This page follows a minibinder designed against glutamyl-tRNA reductase from *Escherichia coli*, the enzyme that starts the bacterium's route to heme. The target chain used here may be a single domain of the protein.

Target sequence: MTLLALGINHKTAPVSLRERVSFSPDKLDQALDSLLAQPMVQGGVVLSTCNRTELYLSVEEQDNLQEALIRWLCDYHNLNEEDLRKSLYWHQDNDAVSHLMRVASGLDSLVLGEPQILGPG

The site combines three surfaces of the target. One is a strand running from Gln42 to Thr49, with an exposed edge that a binder strand can pair with. Beside it lies a helix carrying Leu28, Asp29, Leu32, Asp33 and Leu36, which offers both greasy and acidic side chains. A second helix presents Asn94, Val97, Leu100, Met101 and Ala104, and is mostly hydrophobic.

All structures and binding effects on this page are computed predictions; nothing here has been measured.

The starting binder has 68 residues, forming one strand followed by three helices.

Starting binder: GELIRVYMRAKDEETGEILRLAMNVFDAEREGITPAQALLRTVRTARREHGDINKEFLDALERIAAAQ

In its modelled complex, the binder's strand pairs with the target strand through backbone hydrogen bonds from Arg5, Tyr7 and Arg9. The binder's helices cover the target's hydrophobic helix. This sequence is the first parent sequence.

## Design 1: R20E and I64Q

This pair of mutations is predicted to be strongly deleterious, and the parent sequence stays. In the parent, binder Arg20 (helix 1) has no lasting contact with the target, while binder Ile64 (helix 3) packs against the target's Asn94 and Val97. The model finds no reliable placement for the double mutant, so its new contacts cannot be read. Polar Gln64 probably suits the greasy surface near Val97 less well than Ile64, but the pair does not show which mutation does the harm.

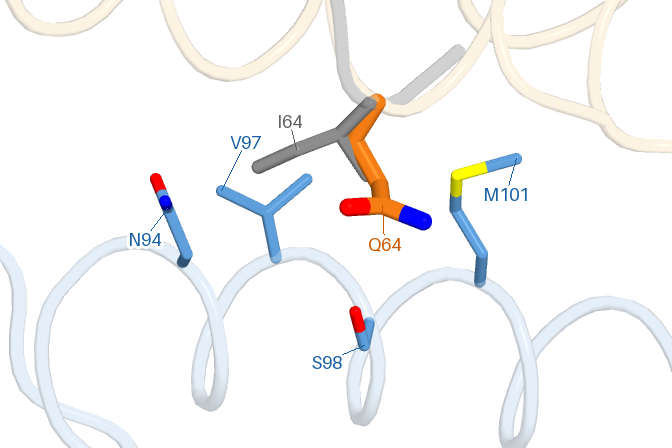
Close-up of I64Q laid onto the parent pose, with the old side chain in gray, the new one in orange, and target residues Asn94, Val97, Ser98 and Met101 in blue. Dashes in these pictures mark polar contacts in a single prediction; a bond that most other predictions lack is treated as absent in the text.

## Design 2: A10I and M23I

Together these mutations are predicted to be neutral, so the parent sequence is kept. Binder residue 10, on the strand, stays at the fringe of the target's Leu36, Gln42 and Gly43 whether it is Ala or Ile. Binder Met23 (helix 1) packs on the target's Val45, Tyr56 and Leu100, and Ile23 gives up that contact. The binder also adopts a different pose, which makes a residue-by-residue account unsafe. The contacts alone do not explain why so little changes overall.

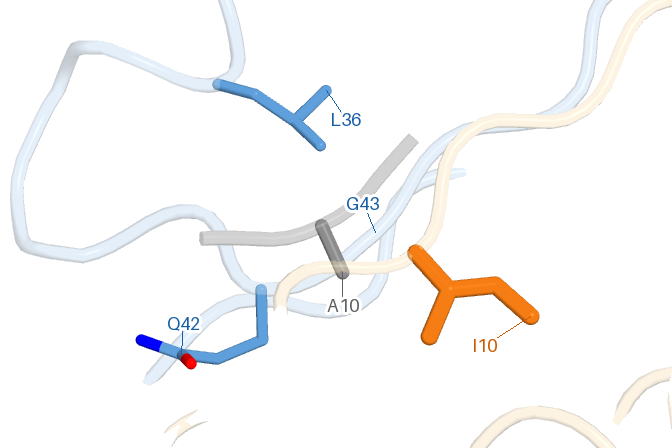
Close-up of A10I with target residues Leu36, Gln42 and Gly43.

## Design 3: V6E and T15L

The predicted effect is strongly negative, and the parent sequence remains in place. Binder Val6, on the strand, lightly touches the target's Val45, Val46, Gln116 and Ile117. Binder Thr15, at the start of helix 1, packs on the target's Gln42. No trustworthy pose emerges for the mutant. A charged Glu6 beside valines and an isoleucine is a plausible problem, though T15L changes at the same time and cannot be cleared.

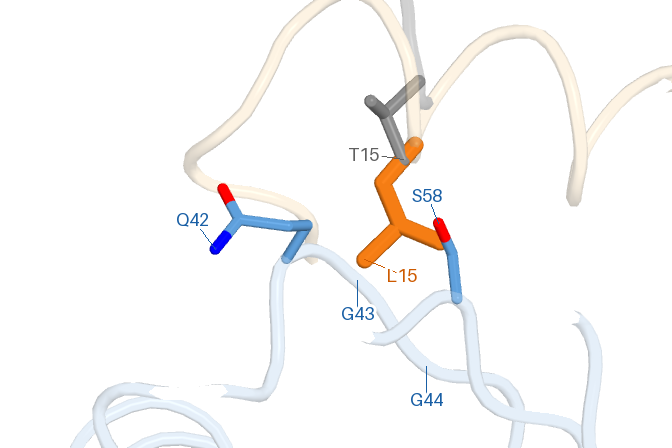
Close-up of T15L laid onto the parent pose, with target residues Gln42, Gly43, Gly44 and Ser58.

## Design 4: A60H

This single mutation is expected to hurt binding, and the parent sequence is retained. Binder Ala60 sits on helix 3 and only grazes the target's Asn94; His60 does no more. The visible losses are elsewhere: binder Lys11 drops its side-chain hydrogen bond to the backbone of the target's Gln38 and its packing on Val41. The larger His may fit less comfortably than Ala, but the local contacts do not explain the result.

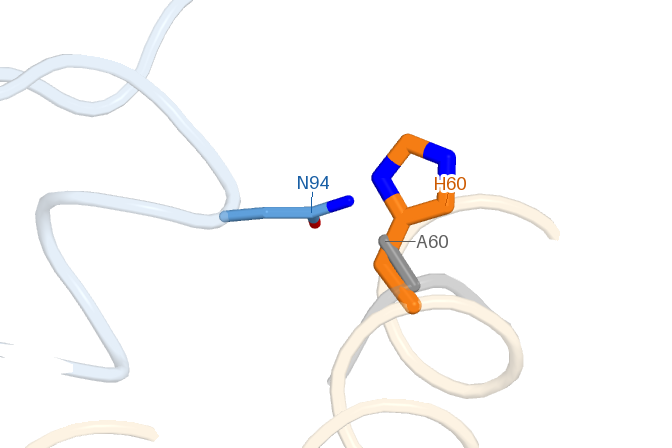
Close-up of A60H with target residue Asn94.

## Design 5: K11E

K11E is predicted to be strongly deleterious, so the parent sequence does not change. Binder Lys11 lies in the loop after the strand. Its side chain hydrogen-bonds to the backbone of the target's Leu36, Gln38 and Val41, and it packs on Leu36, Val41 and Gln42. Its own backbone also pairs with Gln42. With Glu11 the model no longer places the binder dependably. Since this mutation stands alone, the harm belongs to it, and the likely reason is the switch from positive to negative charge.

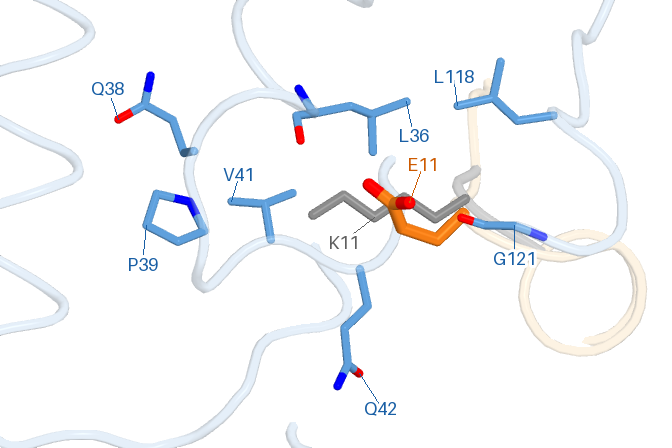
Close-up of K11E with target residues Leu36, Gln38, Pro39, Val41, Gln42, Leu118 and Gly121.

## Design 6: M23T

Here the predicted effect is positive, and the M23T sequence becomes the new parent. Binder Met23 packs on the target's Val45, Tyr56 and Leu100, whereas Thr23 has no lasting contact. The binder shifts as a whole. Binder Tyr7 now packs on the target's Pro25 and Asp29, and binder Ile18 reaches Leu36. In exchange, binder Glu2 loses its contacts with Asn51, and binder Ile4 moves off Leu107. One inference is that this position does not need a greasy side chain, and that a smaller, more polar one lets the binder settle better.

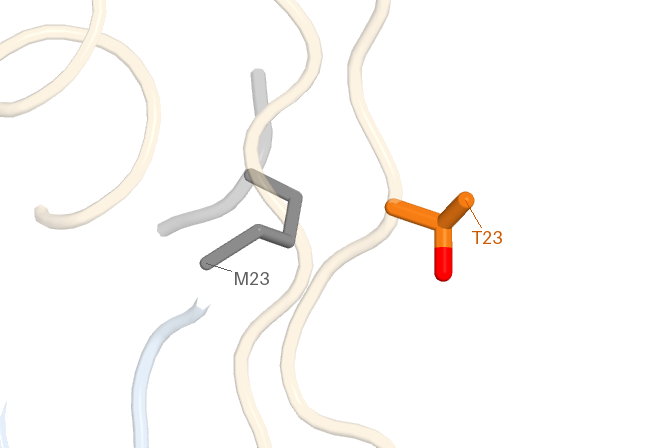
Close-up of M23T, with the old binder laid onto the new pose and no target residue close enough to be drawn.

## Design 7: I64L

On the new parent sequence, I64L is predicted to be neutral and is not carried forward. In this shifted pose, binder Ile64 packs on the target's Leu3, while Leu64 packs on Tyr56 instead. The two side chains are similar in size and equally greasy, which probably explains why one serves about as well as the other.

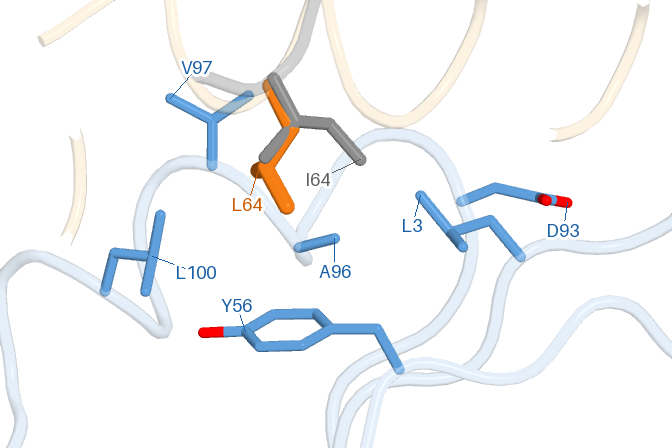
Close-up of I64L with target residues Leu3, Tyr56, Asp93, Ala96, Val97 and Leu100.

## Design 8: F57A and R63W

This combination is expected to reduce affinity sharply, and the parent sequence stands. Binder Phe57, on helix 3, packs across the target's Leu3, Gly43, Gly44, Val45, Tyr56, Leu57 and Ser58. Ala57 merely brushes Ser58. Nearby, Trp63 gains packing on the target's Asn94 and Val97, where Arg63 hardly reached Asn94. Binder Tyr7 also loses Pro25 and Asp29. The loss of a large aromatic side chain is the likeliest cause, although R63W is not tested separately.

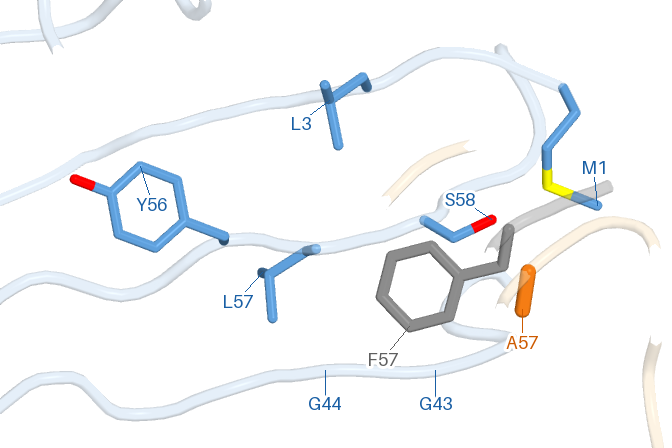
Close-up of F57A with target residues Met1, Leu3, Gly43, Gly44, Tyr56, Leu57 and Ser58.

## Design 9: V6I

V6I has a predicted effect close to zero, and the parent sequence is unchanged. Binder Val6 lies at the edge of the target's Val45, Val46 and Leu47; the longer Ile6 packs properly on Leu47. Meanwhile, binder Glu2 loses its packing on the target's Cys50. The small hydrophobic gain may simply be offset by that loss.

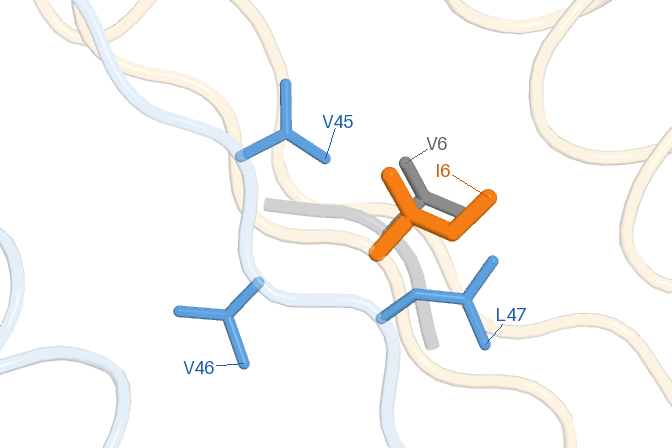
Close-up of V6I with target residues Val45, Val46 and Leu47.

## Design 10: T45I and I64L

These two mutations are jointly predicted to be neutral, leaving the parent sequence as it is. Binder residue 45, on helix 2, has no steady contact with the target as either Thr or Ile. Binder residue 64 packs on the target's Leu3 before and after. Elsewhere, binder Arg9 gains a side-chain hydrogen bond to the backbone of Asp29, while binder Tyr7 stops packing on that residue. A flat result is reasonable for one mutation away from the contacts and another that trades one greasy side chain for its near equivalent.

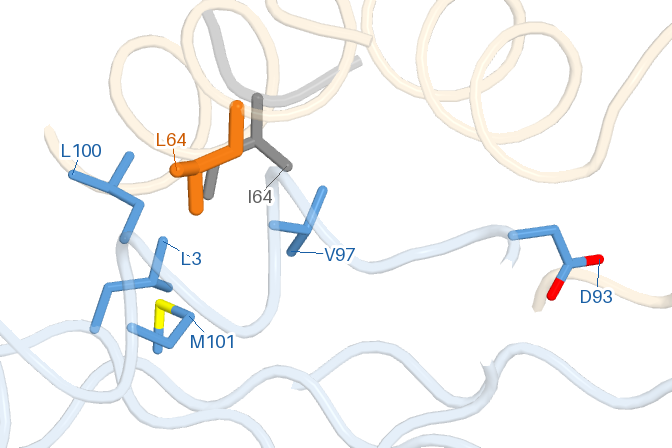
Close-up of I64L with target residues Leu3, Asp93, Val97, Leu100 and Met101.

## Design 11: M8F and R9I

The pair is predicted to be strongly deleterious, and the parent sequence is kept. Binder residue 8 packs on the target's Val45 as Met or as Phe. Binder Arg9 forms salt bridges with the target's Asp29 and Asp33, and Ile9 cannot. Ile9 does keep the packing on Leu32 and Leu36 and the backbone pairing with Gly44. Binder Arg20 picks up a salt bridge to Asp33, yet the prediction still falls far. Losing the positive charge opposite two acids is the probable reason, with M8F as an unresolved partner.

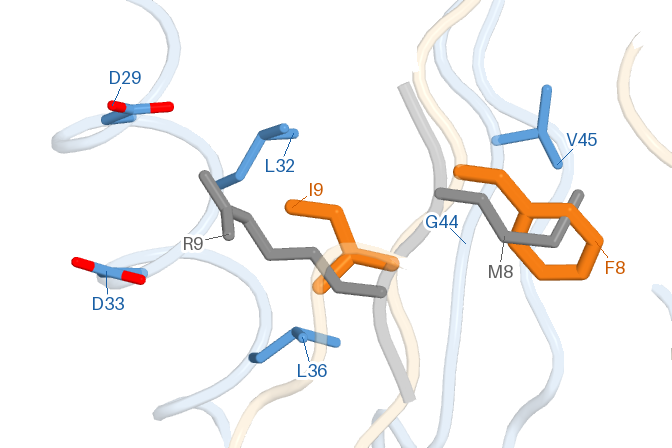
Close-up of R9I and M8F with target residues Asp29, Leu32, Asp33, Leu36, Gly44 and Val45.

## Design 12: R9I and F57S

Again the predicted effect is strongly negative, and the parent sequence holds. Ile9 loses the salt bridges to the target's Asp29 and Asp33 while keeping Leu32, Leu36 and the backbone pairing with Gly44. On helix 3 of the binder, Ser57 retains only a light touch on the target's Ser58 in place of the broad packing of Phe57. The pose shifts too, and binder Tyr7 leaves Pro25 and Asp29. Lost charge pairing and lost aromatic bulk could both contribute, and this design cannot apportion the damage.

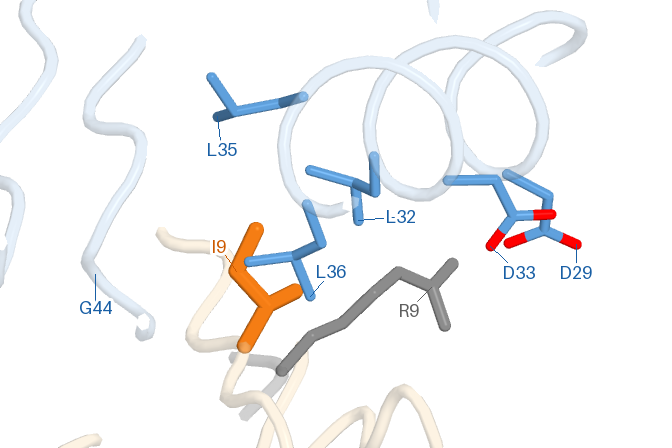
Close-up of R9I with target residues Asp29, Leu32, Asp33, Leu35, Leu36 and Gly44.

## Design 13: R9K and R63Y

Affinity is expected to drop sharply with this pair, so the parent sequence remains. Lys9 keeps the salt bridges to the target's Asp29 and Asp33, and adds a hydrogen bond to Gln116. Tyr63, on helix 3, has no steady contact, where Arg63 grazed Asn94. The pose shifts: binder Glu2 and Ile4 regain Asn51 and Leu107, but binder Tyr7 and Ile18 lose their packing on the target's 25–36 stretch. Positive charge at residue 9 is evidently not enough to rescue this combination, and the contacts do not reveal which mutation is at fault.

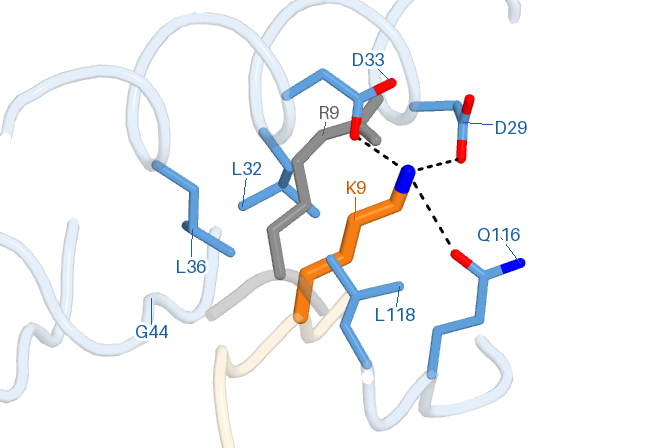
Close-up of R9K with target residues Asp29, Leu32, Asp33, Leu36, Gly44, Gln116 and Leu118.

## Design 14: A10L and A60L

This double mutant is expected to hurt binding, and the parent sequence is not replaced. Binder Leu10 stays at the fringe of the target's Gln42 and Gly43, much as Ala10 did. On helix 3, Leu60 keeps Ala60's packing on the target's Leu3 and adds Met1. Binder Ile4, however, loses Leu47. Added bulk at residue 60 may disturb the fit despite the extra contact, but A10L could share the blame.

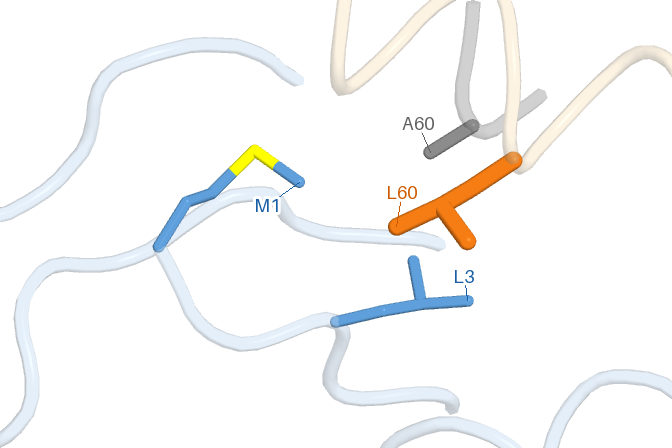
Close-up of A60L with target residues Met1 and Leu3.

## Design 15: L3T and F57I

The prediction is deleterious for this pair, and the parent sequence carries on. Binder residue 3, on the strand, only skims the target's Ser48, Thr49 and Cys50 as Leu or Thr. Ile57 still packs on Gly44, Leu57 and Ser58 but gives up Leu3, Gly43, Val45 and Tyr56. Binder Arg9 also loses its salt bridge to Asp33. Ile is greasy but smaller than Phe, so it probably covers this patch less completely; the part played by L3T is unknown.

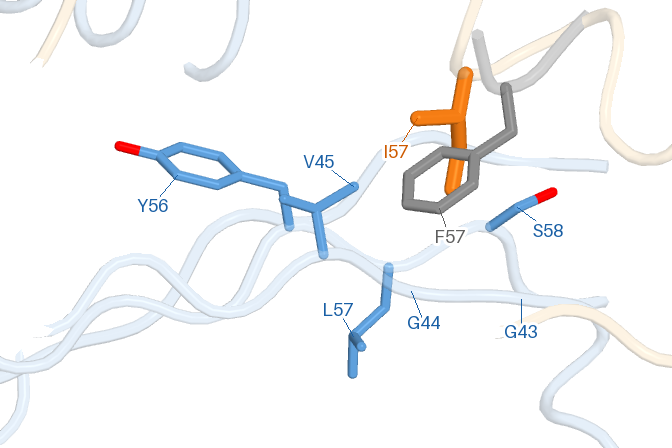
Close-up of F57I, with the old binder laid onto the new pose and target residues Gly43, Gly44, Val45, Tyr56, Leu57 and Ser58.

## Design 16: I18W

I18W is predicted to be neutral, so the parent sequence is retained. Binder Ile18, on helix 1, packs on the target's Leu36. Trp18 keeps that contact and spreads onto Val41, Gln42 and Gly43. At the same time, binder Lys11 loses its side-chain hydrogen bonds to the backbone of Leu36, Gln38 and Val41. The broader aromatic packing seems to be paid for by the lost polar contacts.

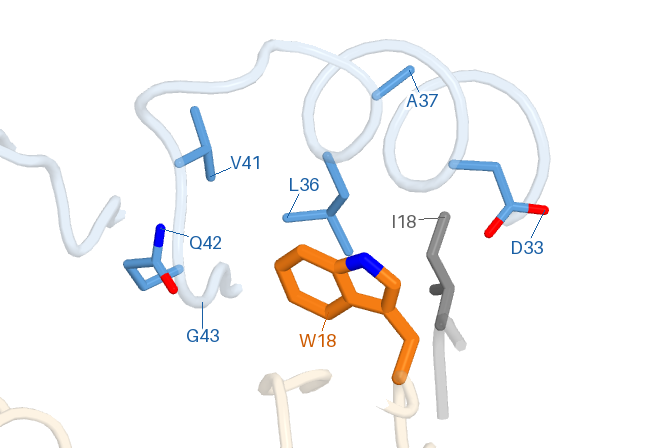
Close-up of I18W with target residues Asp33, Leu36, Ala37, Val41, Gln42 and Gly43.

## Design 17: I4H and P35Q

This pair is predicted to be strongly deleterious, and the parent sequence stays. Binder Ile4, on the strand, packs on the target's Leu47 and Thr49; His4 keeps only Thr49. On helix 2, Gln35 retains Pro35's packing on Leu47 and exchanges its packing on Arg52 for a hydrogen bond. The pose shifts, and binder Tyr7 loses Pro25 and Asp29. A more polar side chain at residue 4 is a likely poor match for Leu47, though P35Q is not excluded.

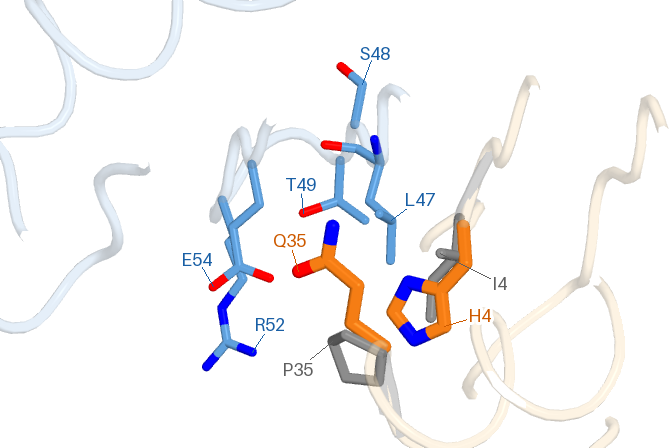
Close-up of P35Q and I4H, with the old binder laid onto the new pose and target residues Leu47, Ser48, Thr49, Arg52 and Glu54.

## Design 18: E56Q and I64R

A strongly negative effect is predicted here, and the parent sequence is unchanged. Both mutations are on helix 3 of the binder, where Glu56 packs on the target's Met1 and Ile64 on Leu3. The model gives no dependable pose for the mutant. Placing a charged Arg64 where a greasy side chain met Leu3 is the more obvious liability, but E56Q is never separated from it.

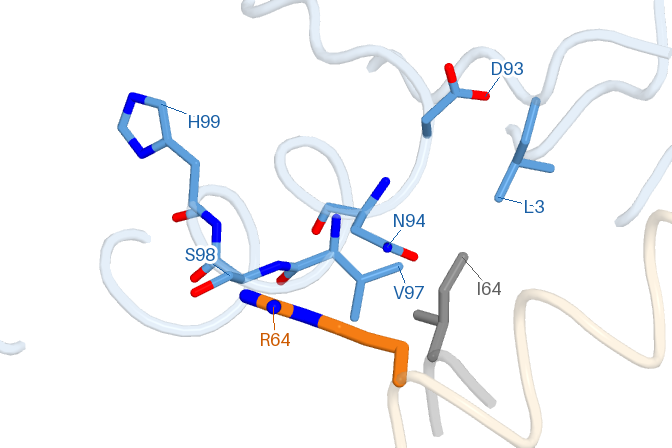
Close-up of I64R laid onto the parent pose, with target residues Leu3, Asp93, Asn94, Val97, Ser98 and His99.

## Design 19: T23E and I64L

Together these mutations are predicted to be beneficial, and the double mutant becomes the parent sequence. Binder Glu23 makes only light contact with the target's Gly113 and Glu114. After a shift in pose, Leu64 packs on Asn94, Val97 and Met101 rather than Leu3. Binder Glu2 and Arg9 gain side-chain hydrogen bonds to the backbone of Cys50 and Asp29, and binder Thr15 packs on Gln42. Binder Tyr7 and Ile18 give up contacts in return. Leu64 probably benefits from its greasy new neighbors, but I64L alone is neutral in the earlier pose, so the gain cannot be credited to either mutation.

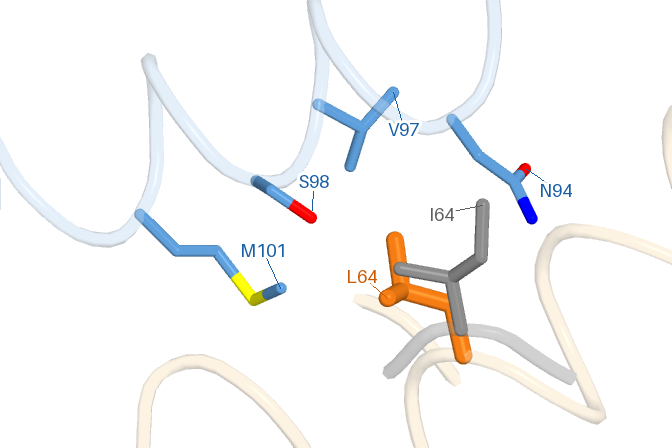
Close-up of I64L, with the old binder laid onto the new pose and target residues Asn94, Val97, Ser98 and Met101.

## The best design

The best design is the double mutant from Design 19. It differs from the starting binder by M23E and I64L, and its predicted binding is far better.

Final binder: GELIRVYMRAKDEETGEILRLAENVFDAEREGITPAQALLRTVRTARREHGDINKEFLDALERLAAAQ

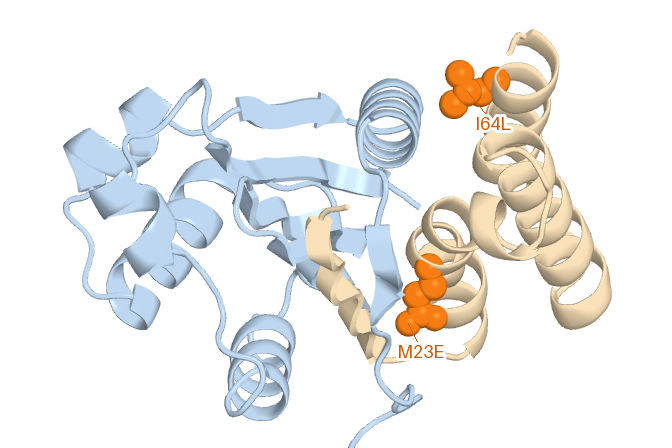
The whole final complex, with the target in pale blue, the binder in pale orange, and the side chains that differ from the start shown as orange spheres.

## What this target wants from a binder

The predictions favor a binder strand that pairs with the target's exposed strand, flanked by the right side chains. Residue 9 should stay Arg, facing the target's Asp29 and Asp33. Ile fails there in both pairs tested, and Lys fails in its pair despite keeping the salt bridges, though partner mutations leave some doubt. Lys11 should stay positive, since K11E fails alone. Residue 4 seems to want a greasy side chain against Leu47 or Leu107, while residue 6 accepts Val or Ile.

On helix 3, residue 57 favors the broad aromatic Phe: Ala, Ser and Ile all do worse, always alongside another mutation. Residue 64 suits Ile or Leu near Val97 and Met101, whereas Gln and Arg appear only in failing pairs. Residue 60 is best left as Ala; His hurts alone, and Leu hurts in a pair.

Residue 23 on helix 1 does not need hydrophobic contact. Thr helps alone, and Glu is part of the best design. The main things to avoid are reversed charge at Lys11, loss of Arg9 or Phe57, and polar or charged side chains on the greasy patches. A new contact is no guarantee of improvement, as the Trp at residue 18 shows.